The target is a YafQ family toxin, or possibly one domain of it, from a type II toxin-antitoxin system of Candidatus Peregrinibacteria.

Target sequence: MPAYTLILTKRFRKDIRKLQRSHYYDLRTLQEAIDTLAQGRQLSVQYRDHPLRGNLVGRRECHLAPDWLLVYRKCERTLVLILLRTGSHADVFSE

The starting design is a helical minibinder of 87 residues: DEEEDEEEDEEEIEEEEQKIEDFLALLEKAQKADSLDDAIKIVREFLKEYGAKPYAPIFAQMYESVDPEINPLLFLLFKVFLELLSQ

Folding the sequences together gives this model.
């Protein structure tokens, strides 16, 4: 079973600390999604996983819950998974 | 809680994001190389030009999760990285 090598960005780690402080988020949901992606498995339909458009080719987002996003990049040629952002739409997309 | 609000490291975050993008582009270039020797040369030249030390945090994370049977190119690049750090 293919396994992706993980990179957690500093911004992703900062996002995680913010989610932990709020206590509203069940971080097991996030971990399950990450494990699925790292194993090379497809996320189930409920996550509405899709590519981000515009100038950010290669980035994807999925919906862990209402107003809770995971933004990542999955490099299938090199088997690297980069976790970029997680949190509310407002926090992730600021503008 | 207040010390966390005071420790903004946005400059370091943006610098890391750029280094990750450069590293991903390097991996793609190495993956497309005509041979393993060419891939090694590409990575070695990059690390000599830009330094190995600024990329050490990225390599450290990847080393913890890399499977050399699944991703032998990435494992080989760790060996090149370690060689250049020892210089």
């Amino acid at each position: 079973m293919p396994a992706y090598t993980l990179i957690l960005t500093k911004r992703f780690r900062k996002d995680i600390r913010k989610l932990q402080r709020s206590h509203y988020y069940d971080l097991r949901t996030l971990q399950e999604a990450i494990d699925t992606l790292a194993q090379g498995r497809q996320l189930s339909v409920q996550y509405r996983d899709h590519p981000l458009r515009g100038n950010l080719v290669g980035r994807r987002e999925c919906h862990l819950a209402p107003d809770w996003l995971l933004v990542y990049r999955k490099c299938e040629r090199t088997l690297v998974l980069i976790l970029l952002r997680t949190g509310s739409h407002a926090d992730v997309f600021s503008e | 809680d207040e010390e966390e609000d005071e420790e903004e490291d946005e400059e370091e975050i943006e610098e890391e994001e750029q280094k990750i993008e450069d590293f991903l582009a390097l991996l793609e270039k190495a993956q497309k190389a005509d041979s393993l020797d060419d891939a090694i040369k590409i990575v070695r030249e990059f690390l000599k030009e830009y330094g190995a030390k600024p990329y050490a945090p990225i390599f450290a994370q990847m080393y913890e999760s890399v499977d050399p049977e699944i991703n032998p190119l990435l494992f080989l690049l760790f060996k090149v990285f370690l060689e250049l750090l020892s210089q």

The site on the target combines strand residues, including T5 to L8 and L79, V80 and I82, with a basic helix bearing K10, R11, R13 and K14 and a loop holding R77 and T78. All complexes here are computer models, and all binding outcomes are predictions drawn from them. Each mutant is built on and compared with the baseline, the best design so far.

## Mutant 1

What is the expected affinity change for Q61D/L73G/F81Y? A decrease. In helix 3, binder Q61 hydrogen-bonds to the target's L8 backbone and R13 side chain. The shorter aspartate forms a salt bridge with R13 but gives up L8, and binder S65 loses its bond to target L6. Those backbone bonds may outweigh the charge pair, though the helix 4 mutations, away from the interface, could also disturb the fold.

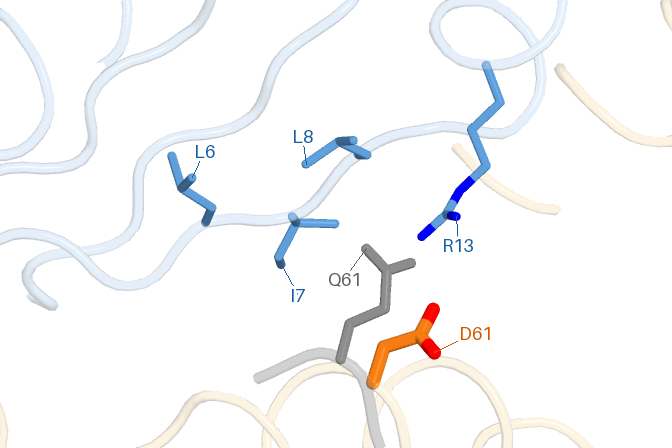
Q61D near target L6, I7, L8 and R13, with the old side chain gray, the new one orange and target residues blue. Each close-up shows one of several predicted models, with close polar atoms joined by dashes; the description keeps to bonds found in a majority of the models.

## Mutant 2

If L27M/M62S were made, would binding suffer? No, it is predicted to hold steady. Binder M27 rests on target T78 as leucine did. Serine at 62 gives up most of methionine's packing on target T5, I7 and V80, but binder F23 and Q61 now meet I7, perhaps compensating. The baseline stays.

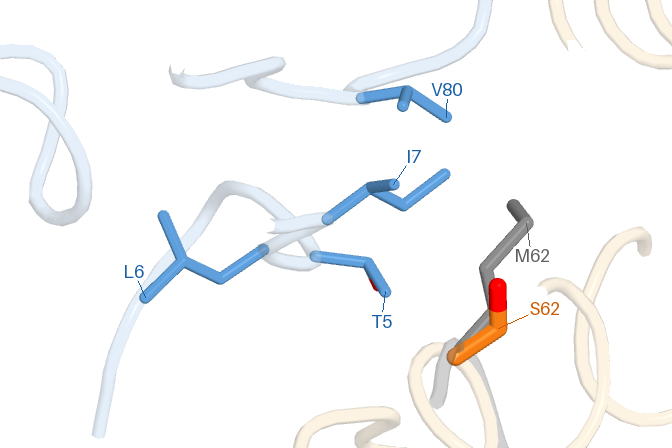
M62S beside target T5, L6, I7 and V80.

## Mutant 3

How does E8D/L24I look for binding? Unremarkable, with predicted binding about unchanged. Binder position 8 has no lasting target contact. Further along helix 1, isoleucine at 24 keeps leucine's contacts with target C75 and I82 and adds V80, so this nonpolar patch seems to accept either shape.

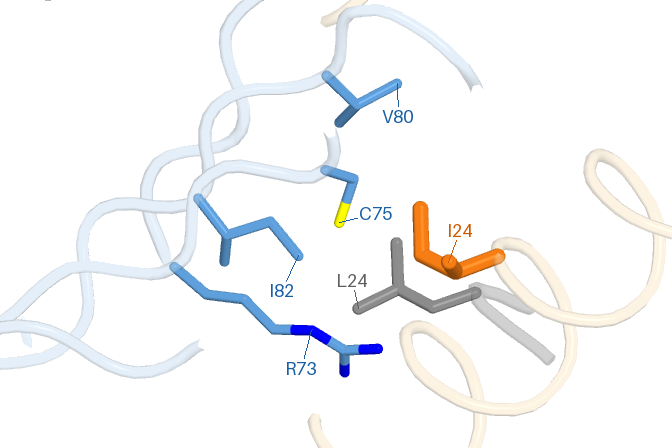
L24I among target R73, C75, V80 and I82.

## Mutant 4

Does M62L/N71Q make the binder stickier? No, less sticky in the model. Binder L62 keeps target T5 and I7 but misses V80. Loop residue Q71 trades asparagine's bond to the target's T78 backbone for bonds to T5 and the A3 and L79 backbones, while binder I70 leaves A3. The extra hydrogen bonds bring no net gain, and neither mutation can be singled out.

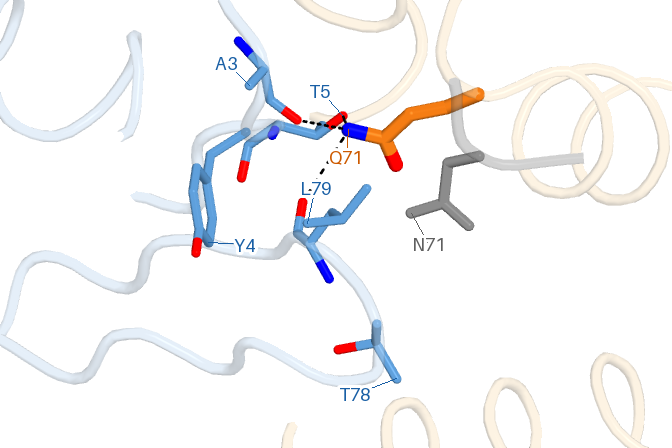
N71Q with target A3, Y4, T5, T78 and L79.

## Mutant 5

How would E8K/I20P/L24M change the interaction? It is predicted to weaken it greatly, leaving no reliable placement for the binder. Binder I20 only grazes target I7, T9 and I82, but it sits within helix 1. Proline lacks the amide hydrogen a helix needs, making it the likeliest cause of the three.

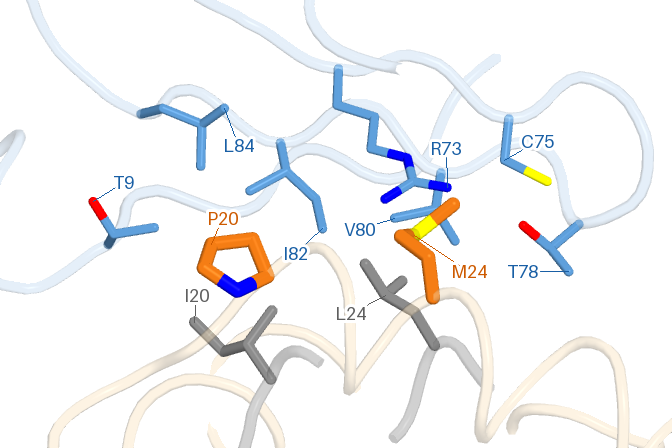
L24M and I20P with target T9, R73, C75, T78, V80, I82 and L84.

## Mutant 6

What does I58Y/I70L do to affinity? It lowers it, by prediction. Tyrosine at binder position 58 merely brushes target I7, as isoleucine did. In the loop, L70 loosens isoleucine's hold on target P2 and A3, and binder Q31 stops packing on target R77. The poorer nonpolar fit may be responsible.

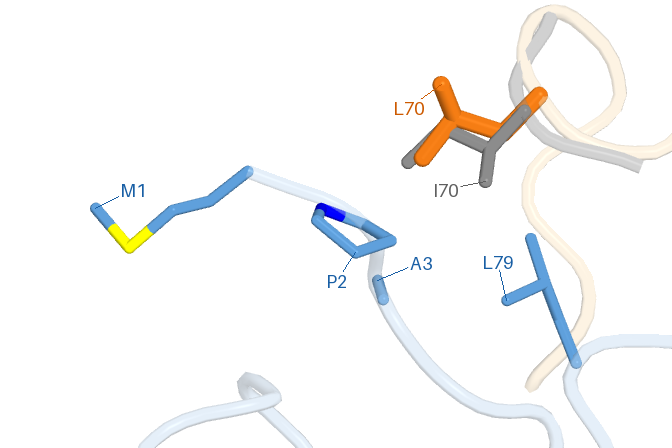
I70L near target M1, P2, A3 and L79.

## Mutant 7

What affinity change is expected for E10G/I20P? A large decrease, again without a dependable bound arrangement. Glycine removes binder E10's salt bridge to target R11 and itself favors helices poorly. The proline shared with mutant 5 strengthens the suspicion that helix 1 must stay regular.

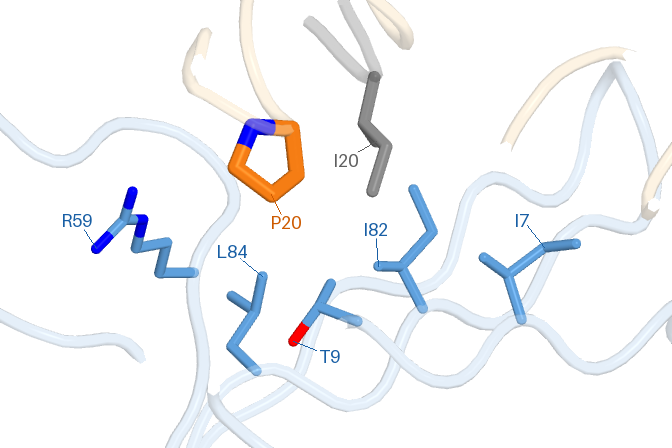
I20P with target I7, T9, R59, I82 and L84.

## Mutant 8

Would binding suffer with E10D/E16R? Yes, severely in the prediction, which finds no convincing way to dock the binder. In the baseline, binder E10 pairs with target R11, while E16 lies against target T9 and K10 and accepts a hydrogen bond from K10's backbone. Arginine cannot replace that acceptor and brings positive charge to a basic patch, a plausible cause.

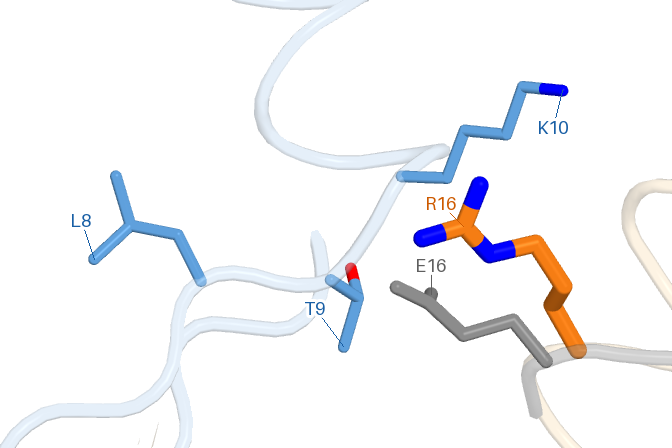
E16R beside target L8, T9 and K10.

## Mutant 9

How does E28W/V66N look for binding? Very poor, as modelled. Binder W28 still lies against target R77, and N66 turns a faint touch on target T5 into a hydrogen bond. However, the binder shifts, and its L27 and Q31 lose the target's R77–T78 loop. Tryptophan's bulk or the new polarity at 66 could be responsible.

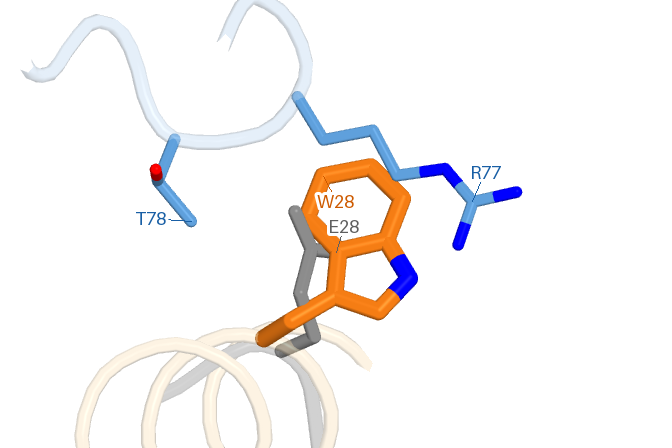
E28W near target R77 and T78, with the old binder overlaid on the new pose.

## Mutant 10

Does E10D/E16R/E17D make the binder stickier? No, it is predicted to be less sticky. Binder D10 pairs with target R11 and K14, but R16 sits near the like charge of target K10. Binder D17 exchanges a salt bridge to R11 for bonds to the K10 and R11 backbones. Only E17D separates this from mutant 8, so it apparently softens the loss by taking over E16's role.

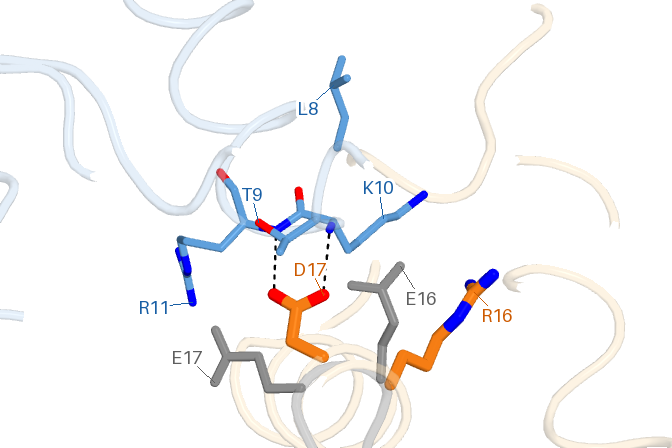
E16R and E17D with target L8, T9, K10 and R11.

## Mutant 11

How would D1E/E4N/E8D change the interaction? It likely wouldn't, according to the model. These positions at the binder's N-terminal end have no steady target contact before or after, and the baseline remains the starting design.

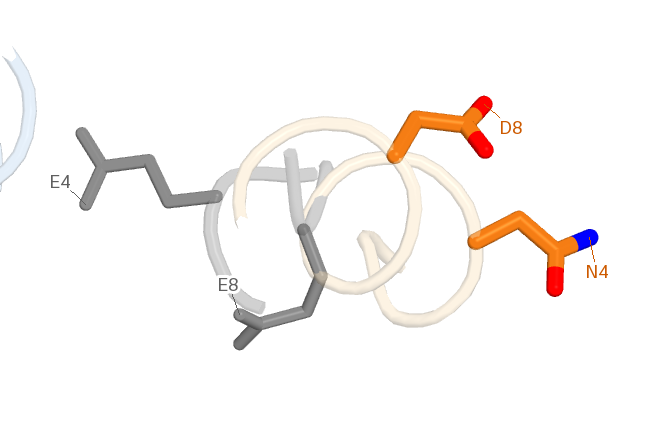
E4N and E8D, with the old binder overlaid on the new pose and no target residue close enough to draw.

## Mutant 12

What does E8D/E16D/P57R do to affinity? It raises predicted affinity, and this becomes the baseline. Binder D16 keeps the bond to the target's K10 backbone. In helix 3, R57 replaces a noncontacting proline and bonds to the target's L8 backbone, despite the nearby positive charges of K10 and R13. Binder I20 and F23 also settle onto target I7. E8D appeared in two neutral mutants, so the other mutations probably matter more.

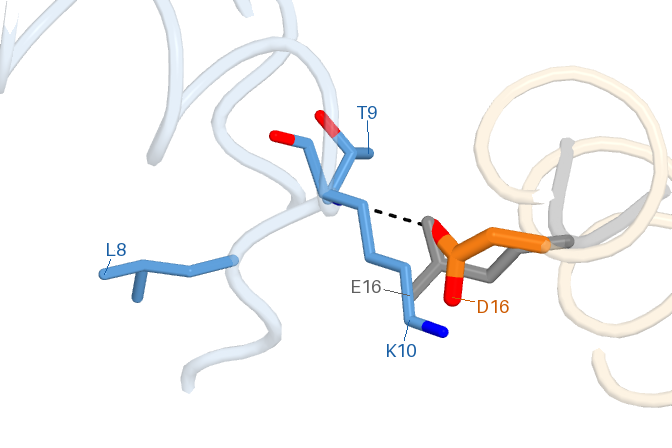
E16D beside target L8, T9 and K10.

## Mutant 13

What is the expected affinity change for D5Q/E12S/I58P? A large decrease. Binder position 5 stays clear of the target, S12 gains a hydrogen bond to target K10, and P58 packs on target I7. Binder I13 and F23 lose contacts, but these small changes hardly explain the drop. Proline may distort helix 3 just beside R57.

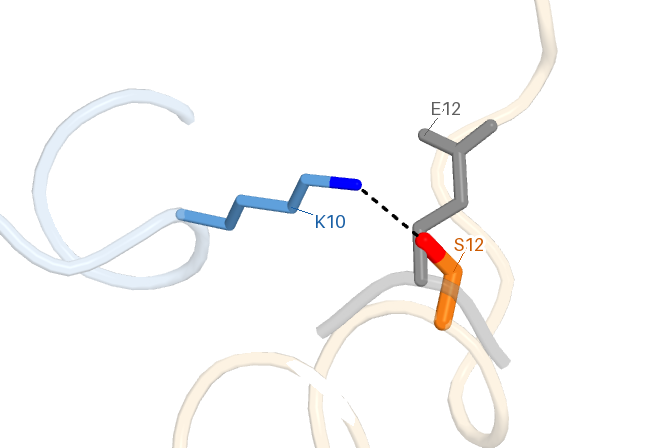
E12S next to target K10.

## Mutant 14

If D5S/R57Y were made, would binding suffer? Yes, it is predicted to. Binder Y57 still packs on target K10 and removes the charge repulsion, but loses the bond to the target's L8 backbone. Since position 5 makes no lasting contact, arginine's bond appears worth its electrostatic cost.

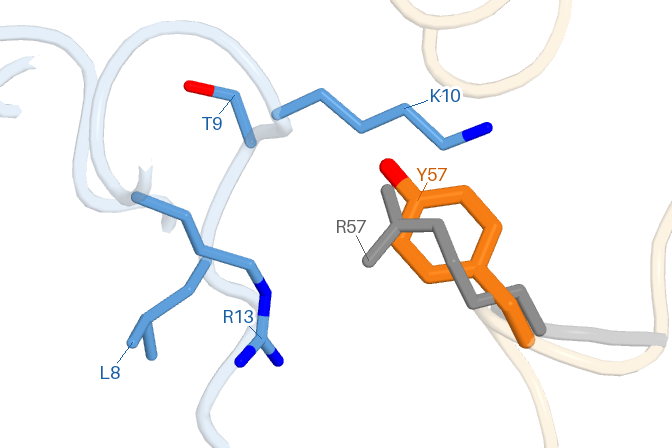
R57Y with target L8, T9, K10 and R13.

## Mutant 15

How does E12A/L24V look for binding? Predicted binding is about the same, so the baseline stands. Binder position 12 only skims target K10 either way. The smaller V24 keeps target C75 and lets go of I82, suggesting some latitude in size here.

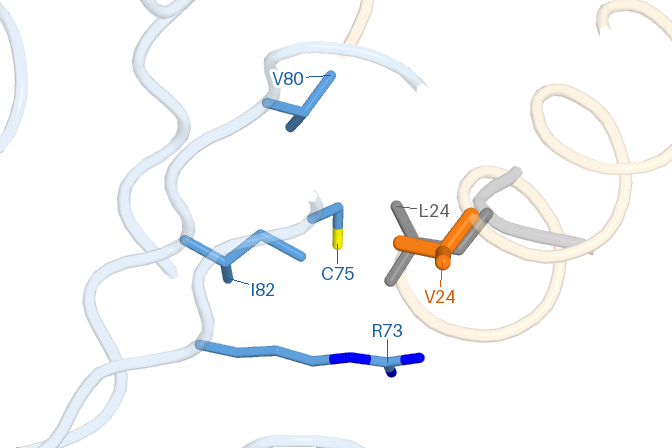
L24V among target R73, C75, V80 and I82.

## Mutant 16

Does N71Q/L74I make the binder stickier? Yes, stickier by prediction, and both mutations are carried forward. The longer binder Q71 keeps the bond to the target's T78 backbone, adds one to L79's and packs on L79. In helix 4, I74 gives up leucine's contact with target T5. N71Q also appeared in the weaker mutant 4, where it lost T78, so its value seems to depend on its surroundings.

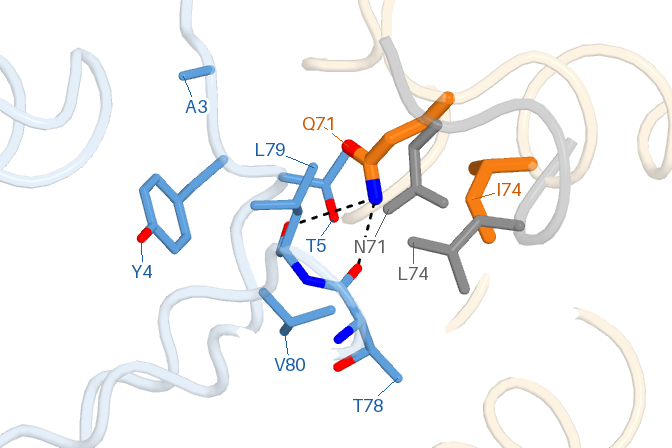
N71Q and L74I with target A3, Y4, T5, T78, L79 and V80.

## Mutant 17

How would D9W/V66E/Q71M change the interaction? It is expected to weaken it sharply. The binder shifts, and its W9 meets target L56, R85 and V92. Binder E66 loses valine's packing on target T5, and M71 cannot make glutamine's backbone bonds. The new patch apparently fails to repay these losses.

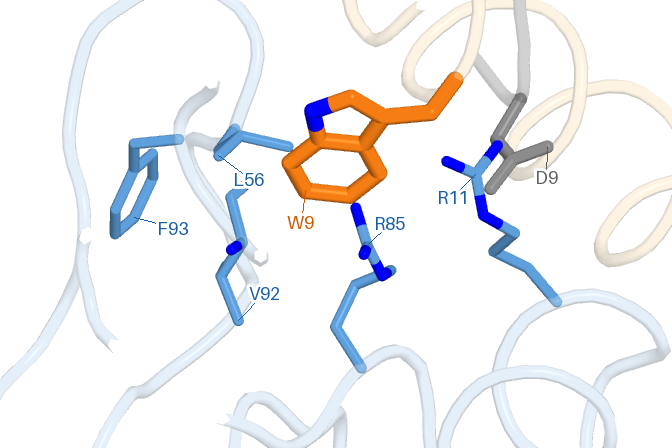
D9W with target R11, L56, R85, V92 and F93, with the old binder overlaid on the new pose.

## What the target wants

The best design is mutant 16, carrying E8D/E16D/P57R/N71Q/L74I. Its modelled interface is confident, and its predicted binding is far better than the start's.

Final sequence: DEEEDEEDDEEEIEEDEQKIEDFLALLEKAQKADSLDDAIKIVREFLKEYGAKPYARIFAQMYESVDPEIQPLIFLLFKVFLELLSQ

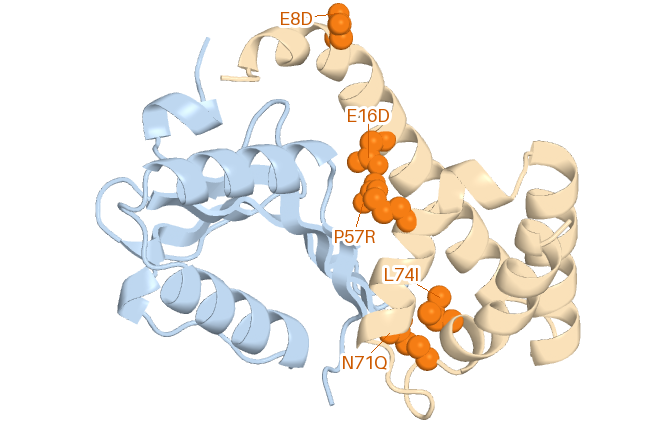
The final complex, with the target pale blue, the binder pale orange and side chains that differ from the start as orange spheres.

The predictions favor polar side chains that reach the target's exposed backbone: binder D16 to K10, R57 and Q61 to L8, S65 to L6, and Q71 to T78 and L79. Acidic binder residues E10, E21 and E28 complement target R11, R73 and R77. Between them, nonpolar binder residues I20, L24, I58, M62 and V66 cover target T5, I7, V80 and I82, with some freedom at position 24 and tolerance for serine at 62.

The models disfavor mutants with proline at binder position 20 or 58, arginine at 16, tryptophan at 9 or 28, or polar replacements for V66, though each came with other mutations. Positive charge is acceptable at 57, where it supplies a backbone bond. Above all, the predictions favor keeping the helices intact and those backbone bonds in place.